# Design review: a minibinder against a Neisseria DUF5071 domain-containing protein

Target, the DUF5071 domain-containing protein from Neisseria: MFKDELNEFIRLISDPESELDEWYLSDFKDEHIWKMQSYEAFSCLREAVPYLFAYPRYGYELLEIISALKETSDTTELFYEPGIVPLLIDLYKEDSYLINMVKRIFNCRYGKLSLSG

Starting binder: MSVLEQLKLFQERVRERPEAASLTKGDVADLRARLNRMIADSKSPVAIEILEIIREFVTRAGKQNLNKKEIRGFYGRVLFISRRVKRAVEDAQ

This is the structural model for those sequences.
């Protein structure tokens, strides 16, 4: 269900012939994310994380979606394998904006201090 | 539709909603900081000019009162289109 919508999202943003306006990402969040129950959002959040590695070119849009899912899930639990954070930082090393998003989304406690990066 | 035409239409849509509440000084500063980082990372003079135009519209929107939903929506729209513009300009090189 959500995975199908996420796959369609990727298809549309990756197609140069798609006629997407500036509302598309916010409309996607309104239609598919903000209305979720917390438990559903947490499940979808876990499913969405691998997309960052499958589609690194669209990291901004995917991180925005993951951020919205995390907010809706209202979770303090880990939704990712702990070892992926250094991999995400390396993946986006040329983009300081995305690095900052990764740190904010995936480092919700004293993690960045305790990771001894 | 070209990246520049998409940006022009976005600018016109922001202008058409002048009743929108202003962004807080903090929201404006945060959006401008994000746009500044994108400008610093860009190697294209055209992308830089476009991003500077978007930064100016963020500043003008900050003079209107926006409710929280409108601010979130405006914020997301600016960042979404800025990213697509940046990628399109970089691909053309």
């Amino acid at each position: 269900m959500f995975k199908d919508e996420l796959n369609e999202f990727i298809r549309l943003i990756s197609d140069p012939e798609s006629e997407l306006d500036e509302w598309y990402l916010s409309d996607f969040k309104d239609e598919h994310i903000w209305k979720m129950q917390s438990y559903e959002a947490f499940s979808c959040l876990r499913e969405a994380v691998p997309y960052l590695f499958a589609y690194p070119r669209y990291g901004y849009e995917l991180l925005e979606i993951i951020s919205a899912l995390k907010e809706t899930s209202d979770t303090t639990e880990l939704f990712y394998e702990p070892g992926i954070v250094p991999l995400l930082i390396d993946l986006y090393k040329e983009d300081s904006y995305l690095i900052n998003m990764v740190k904010r989304i995936f480092n919700c406690r004293y993690g960045k201090l305790s990771l001894s990066g | 539709m070209s990246v520049l035409e998409q940006l022009k239409l976005f600018q016109e849509r922001v202008r058409e909603r002048p009743e929108a509440a202003s962004l807080t000084k903090g929201d404006v500063a945060d959006l401008r900081a994000r746009l500044n980082r994108m400008i610093a990372d860009s190697k294209s003079p055209v992308a830089i000019e476009i991003l500077e135009i978007i930064r100016e519209f963020v500043t003008r929107a900050g003079k209107q009162n926006l409710n929280k939903k409108e601010i979130r929506g405006f914020y997301g729209r600016v960042l979404f289109i800025s990213r697509r513009v940046k990628r399109a300009v970089e691909d053309a090189q």

Every structure and binding outcome here was predicted by computation, and none was measured.

## The middle of binder helix 4 and a site on helix 1

Trial 1 changed R to Y at position 83, where the binder's arginine lay against target Y60 and L98 and formed a salt bridge with D95. Predicted affinity increased relative to the starting design, and this variant became the incumbent. The tyrosine kept those neighbours, resting against D95 and hydrogen bonding to it. A ring with a polar tip probably suits this partly greasy, partly acidic patch.

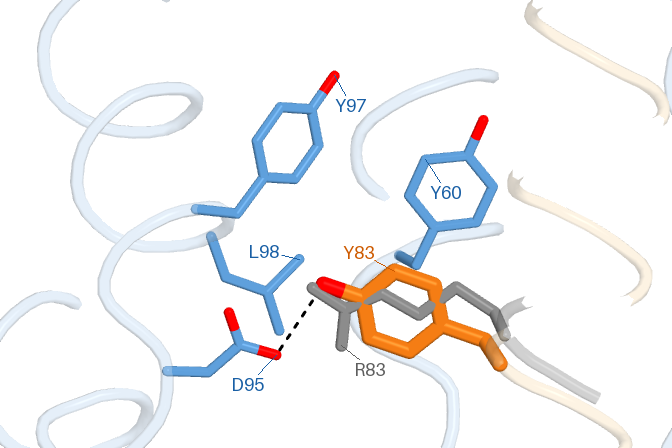
R to Y at position 83 (old side chain gray, new orange), with target Y60, D95, Y97 and L98 in blue. In every panel, a dashed line is a polar contact in that particular model; the text follows the consensus of the predictions, so the two can differ.

Trial 2 changed R to V at position 15, a helix 1 site with no consistent target contact. Predicted binding resembled that of the incumbent, which stayed. Valine also made no lasting contact.

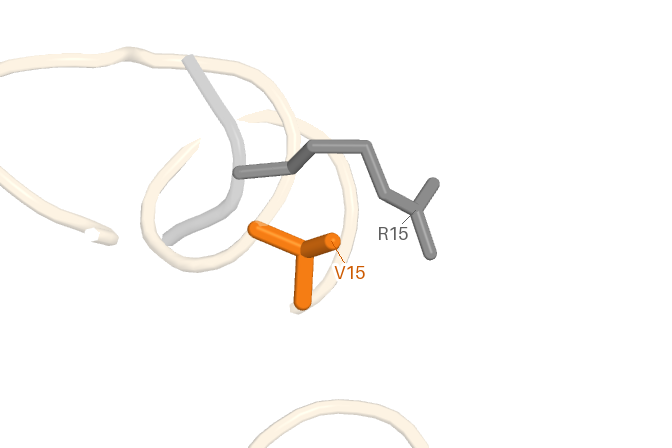
R to V at position 15, with no target residue near enough to draw.

Trial 3 changed Y to K at position 83, replacing the ring that met target Y60, D95 and L98. Modelled binding was greatly diminished, and no reliable pose emerged. Lysine may lack the flat surface that both tyrosine and arginine offer.

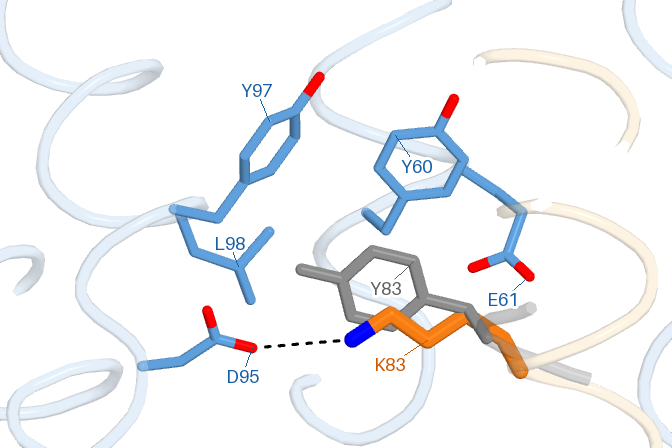
Y to K at position 83, with target Y60, E61, D95, Y97 and L98.

Trial 4 changed Y to I at position 83, starting from the same contacts. The prediction was that this weakens binding, and the binder's placement was uncertain. A short, branched side chain cannot reproduce tyrosine's reach or hydrogen bond, so hydrophobicity alone seems insufficient.

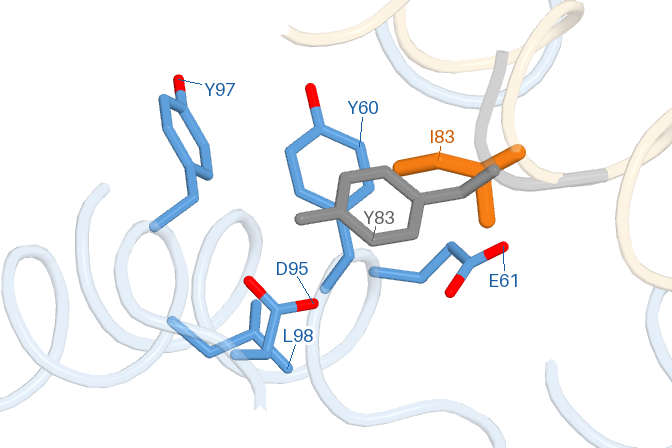
Y to I at position 83, with target Y60, E61, D95, Y97 and L98.

Trial 5 changed F to D at position 80, whose ring nestled among target E22, Y24, L25 and E61. So mutated, the binder was expected to bind far less strongly, and it had no dependable pose. Aspartate probably gave up nonpolar contact while bringing negative charge near the glutamates.

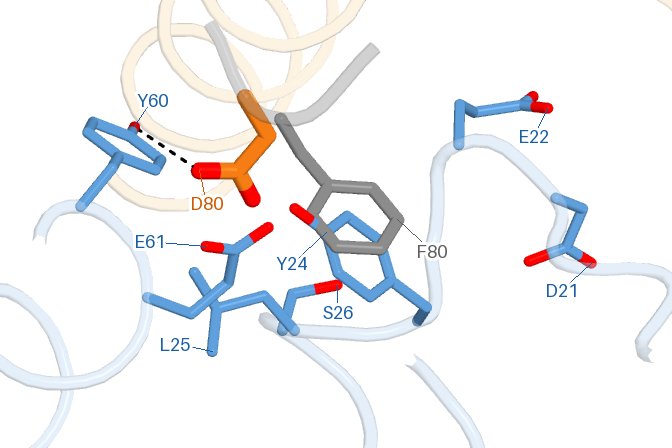
F to D at position 80, with target E22, Y24, L25 and E61 among the residues drawn.

Trial 6 changed F to N at position 80, putting a neutral amide in the same pocket. Computed affinity decreased sharply relative to the incumbent, again without a trustworthy pose. Because asparagine is uncharged, loss of the large hydrophobic ring is the likelier shared cause.

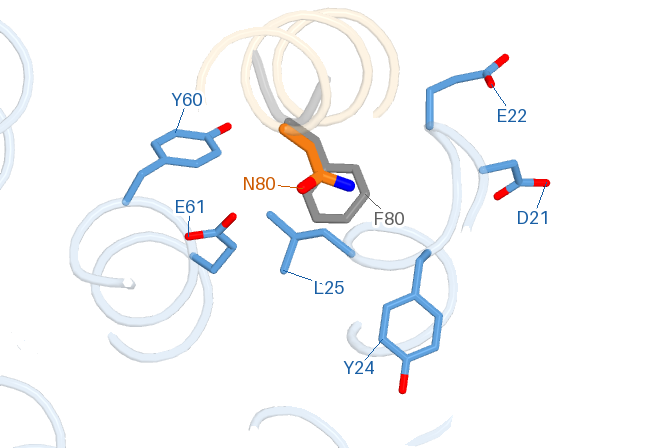
F to N at position 80, with target D21, E22, Y24, L25, Y60 and E61.

## Binder helix 2

Trial 7 changed D to R at position 41, which only grazed target E94. Predicted binding was similar to the incumbent's, and the mutation was not kept. Arginine found no stable partner, suggesting that this site lay too far out for its charge to matter.

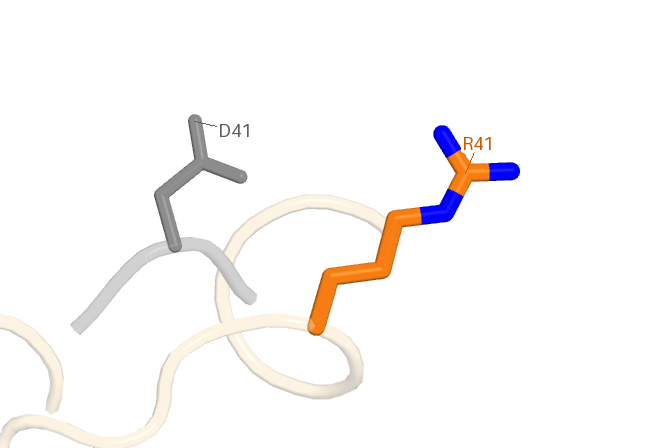
D to R at position 41, old binder overlaid on the new pose, with no target residue in range.

Trial 8 changed R to M at position 34, which leaned on target Y97. Modelled binding was preserved, and the incumbent stayed. Methionine made no persistent contact, and the pose shifted: binder R15 reached target Y97, while binder F57 and R60 reached target E22. Binder R84 lost its hydrogen bond to target I13, and binder R87 eased away from the like charge of target R57. These changes may have balanced out.

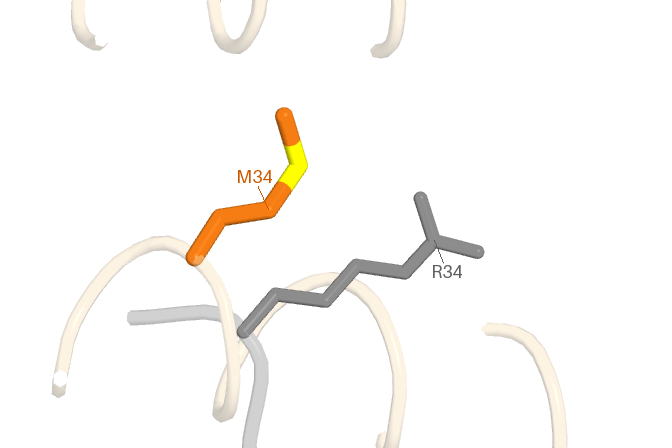
R to M at position 34, old binder overlaid on the new pose, with no target residue in range.

## The charged residues of binder helix 4

Trial 9 changed R to K at position 77, which lay along target E22 and W23. The mutation was predicted to weaken binding. Lysine touched the same residues, so the contacts do not explain the loss.

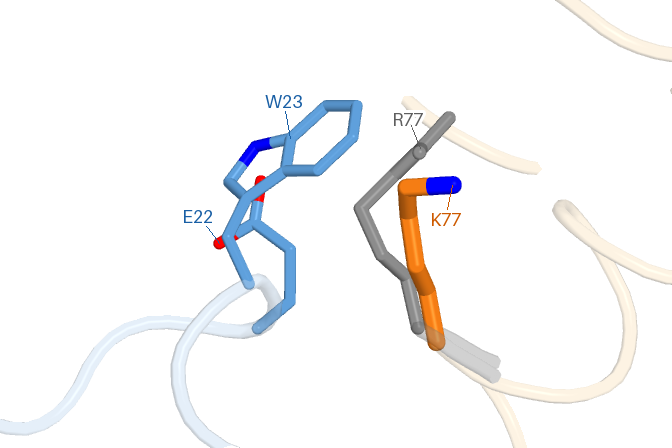
R to K at position 77, with target E22 and W23.

Trial 10 changed D to T at position 91, which formed a salt bridge with target R57. With this mutation, the binder was expected to bind less strongly and could not be placed with confidence. Neutral threonine presumably could not replace the charge pairing.

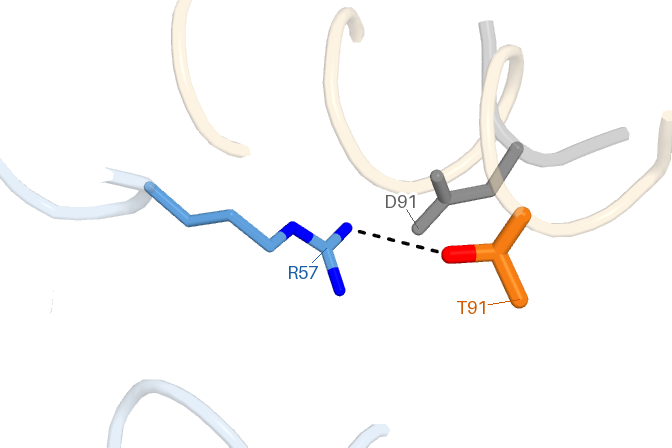
D to T at position 91, with target R57.

Trial 11 changed R to E at position 87. The arginine rested against target R57 and Y58, hydrogen bonded to the R57 backbone and paired with E61, although it sat near R57's positive charge. Predicted affinity fell far below the incumbent's, with no reliable pose. Glutamate probably lost those bonds and repelled target E61.

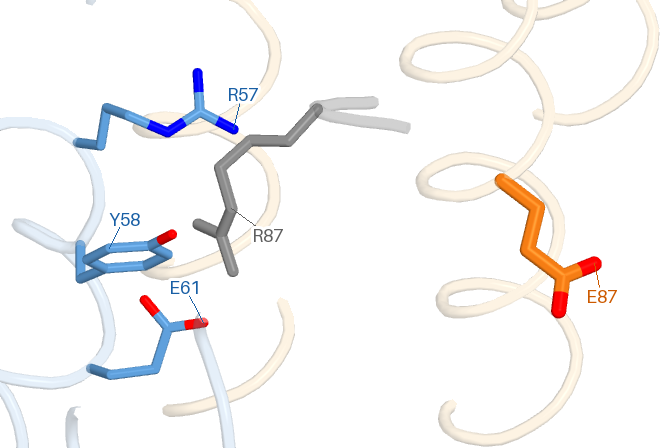
R to E at position 87, overlaid on the earlier pose, with target R57, Y58 and E61.

Trial 12 changed R to F at position 84, which touched target L20 and hydrogen bonded to the I13 backbone. Computed binding trailed that of the incumbent by a wide margin, and the pose was unresolved. A rigid ring may fit poorly where a flexible, polar side chain approached the target's backbone.

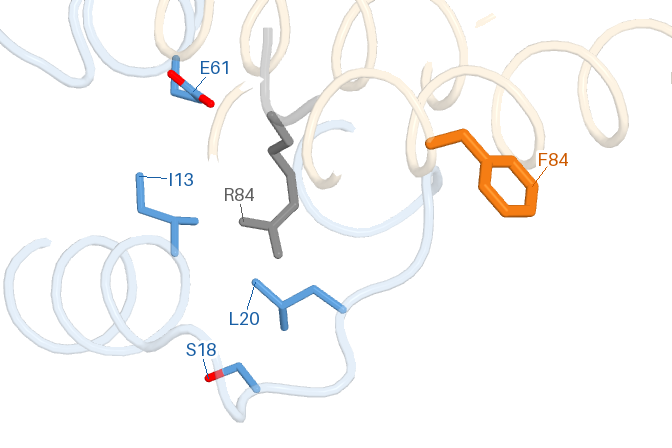
R to F at position 84, overlaid on the earlier pose, with target I13, S18, L20 and E61.

## Binder helix 3 and the faces of helices 4 and 1

Trial 13 changed E to K at position 49, a helix 3 site without a regular target contact. Modelled binding was enhanced, and this variant, also carrying Y83, became the incumbent. Lysine had no steady partner either, but the pose shifted. Binder R15 met target Y97, and target E22 gained contact with binder F57 and a salt bridge with binder R60. Binder R84 lost its backbone hydrogen bond, and binder R87 no longer crowded the charge of target R57.

A similar shift brought no gain in trial 8, so these contacts are an incomplete explanation. The charge reversal may have improved long-range attraction to the acidic target surface.

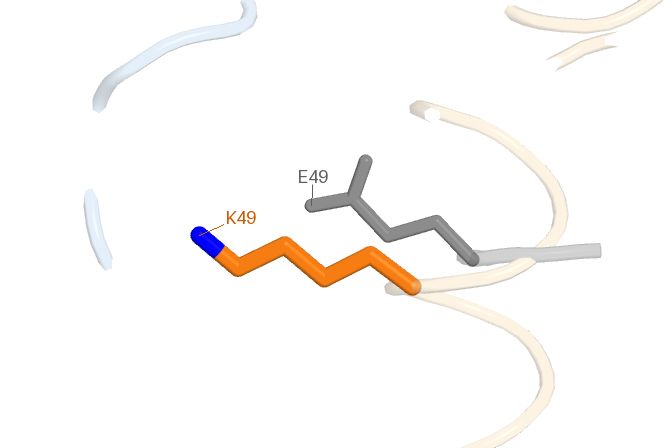
E to K at position 49, old binder overlaid on the new pose, with no target residue in range.

Trial 14 changed R to W at position 87, which still engaged target R57, Y58 and E61. The prediction was much weaker binding, with no convincing placement. Together with the glutamate result, this suggests that the site needs arginine's charge and hydrogen bonding, which bulk cannot replace.

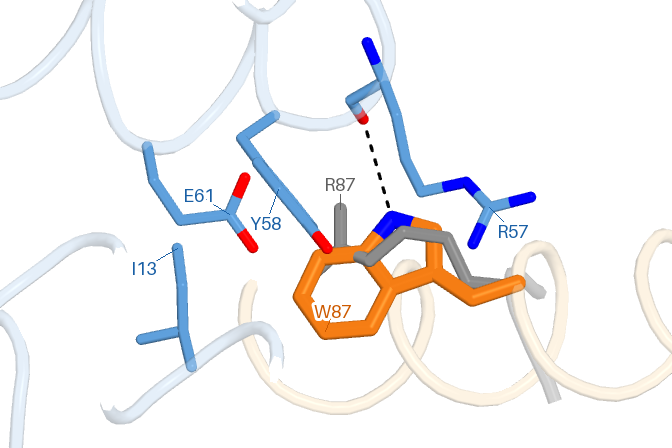
R to W at position 87, with target I13, R57, Y58 and E61.

Trial 15 again changed R to V at position 15, where the arginine now touched target Y97 and formed a salt bridge with D95. The mutated binder was expected to bind less strongly. Valine held no contact. Binder F57 and R60 lost target E22, and binder I81 lost target D21, although binder Y75 and Y83 gained contacts around target Y97. The contrast with trial 2 suggests that R15 mattered once the pose gave it partners.

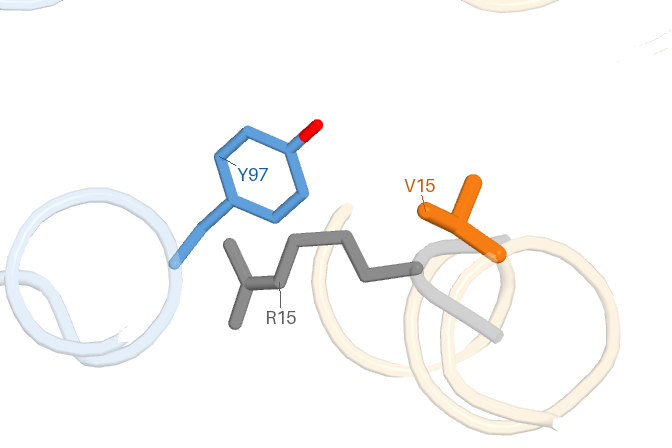
R to V at position 15, old binder overlaid on the new pose, with target Y97.

Trial 16 changed R to D at position 15, replacing the same partner of target D95 and Y97. Predicted affinity decreased greatly relative to the incumbent. Aspartate made no lasting contact, and the pose moved, breaking the salt bridge from binder R60 and returning binder R87 toward the charge of target R57. Repulsion from target D95 may explain why aspartate cost more than valine.

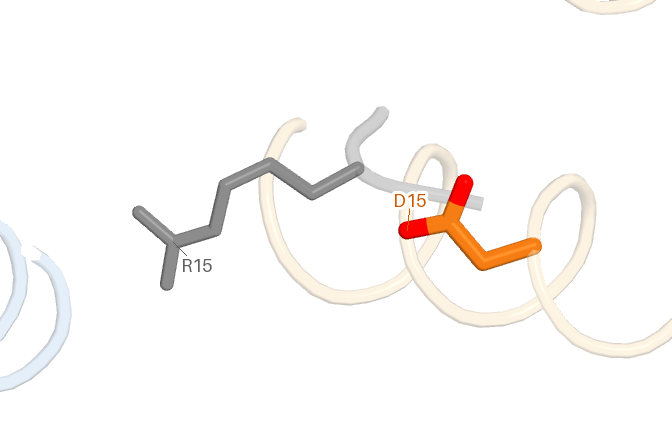
R to D at position 15, old binder overlaid on the new pose, with no target residue in range.

Trial 17 changed Y to F at position 83, where tyrosine lay against target Y60 and hydrogen bonded to D95. Modelled binding fell far short of the incumbent's. Phenylalanine touched target Y60, Y97 and L98 but could not bond to D95, and binder I81 lost target D21. The hydroxyl therefore appears central to tyrosine's advantage.

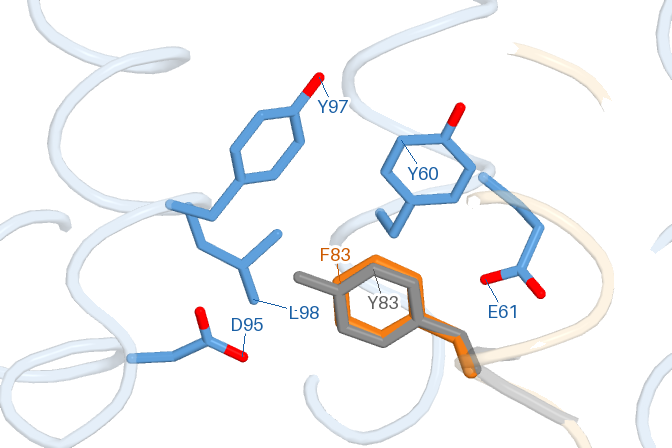
Y to F at position 83, with target Y60, E61, D95, Y97 and L98.

Trial 18 changed I to L at position 81, which sat against target D21 and E22. Predicted binding was greatly enhanced, and the mutation was kept. Leucine touched the same residues, while binder V46 reached target P16 and binder F80 lost target E22. Leucine's different branching and greater helix propensity may help, but the contacts do not explain so large a gain.

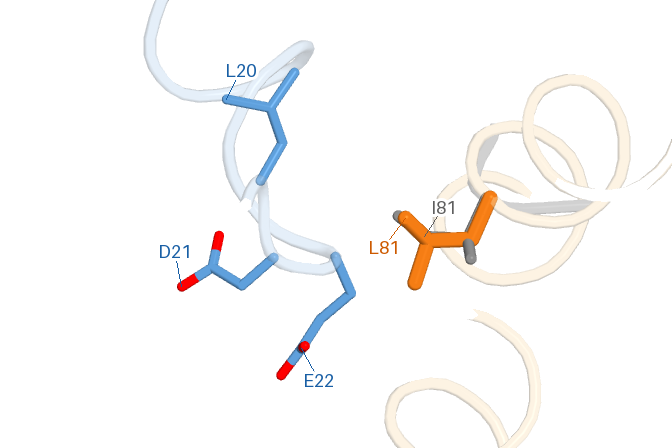
I to L at position 81, with target L20, D21 and E22.

## The whole interface

The best design combined R to Y at position 83, E to K at position 49 and I to L at position 81. It was predicted to bind far better than the start. In its confidently modelled interface, binder K49 formed a salt bridge with target E19.

Final binder: MSVLEQLKLFQERVRERPEAASLTKGDVADLRARLNRMIADSKSPVAIKILEIIREFVTRAGKQNLNKKEIRGFYGRVLFLSYRVKRAVEDAQ

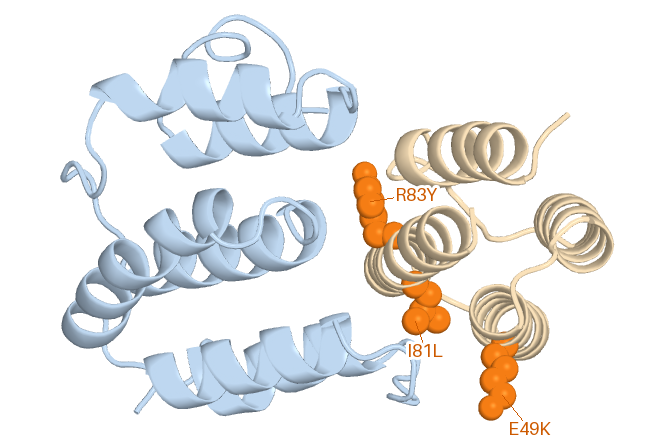
The final complex, with the target pale blue, the binder pale orange and side chains that differ from the start as orange spheres.

The predictions favor an interface carried by binder helix 4. They prefer a hydrophobic ring at position 80 against target Y24 and L25, leucine at 81 beside target D21 and E22, and tyrosine at 83 to hydrogen bond with target D95. Arginine is favored at binder positions 77, 84 and 87, facing target W23, L20 and E61 respectively, as is an acid at 91 for target R57.

Around that helix, the predictions favor positive side chains at binder positions 15 and 49, near target D95 and E19, while positions 34 and 41 tolerated the mutations tried. They argue against small polar residues at 80, dropping the hydroxyl at 83, acids at 15 or 87, aromatic rings at 84 or 87, and even the conservative swap to lysine at 77.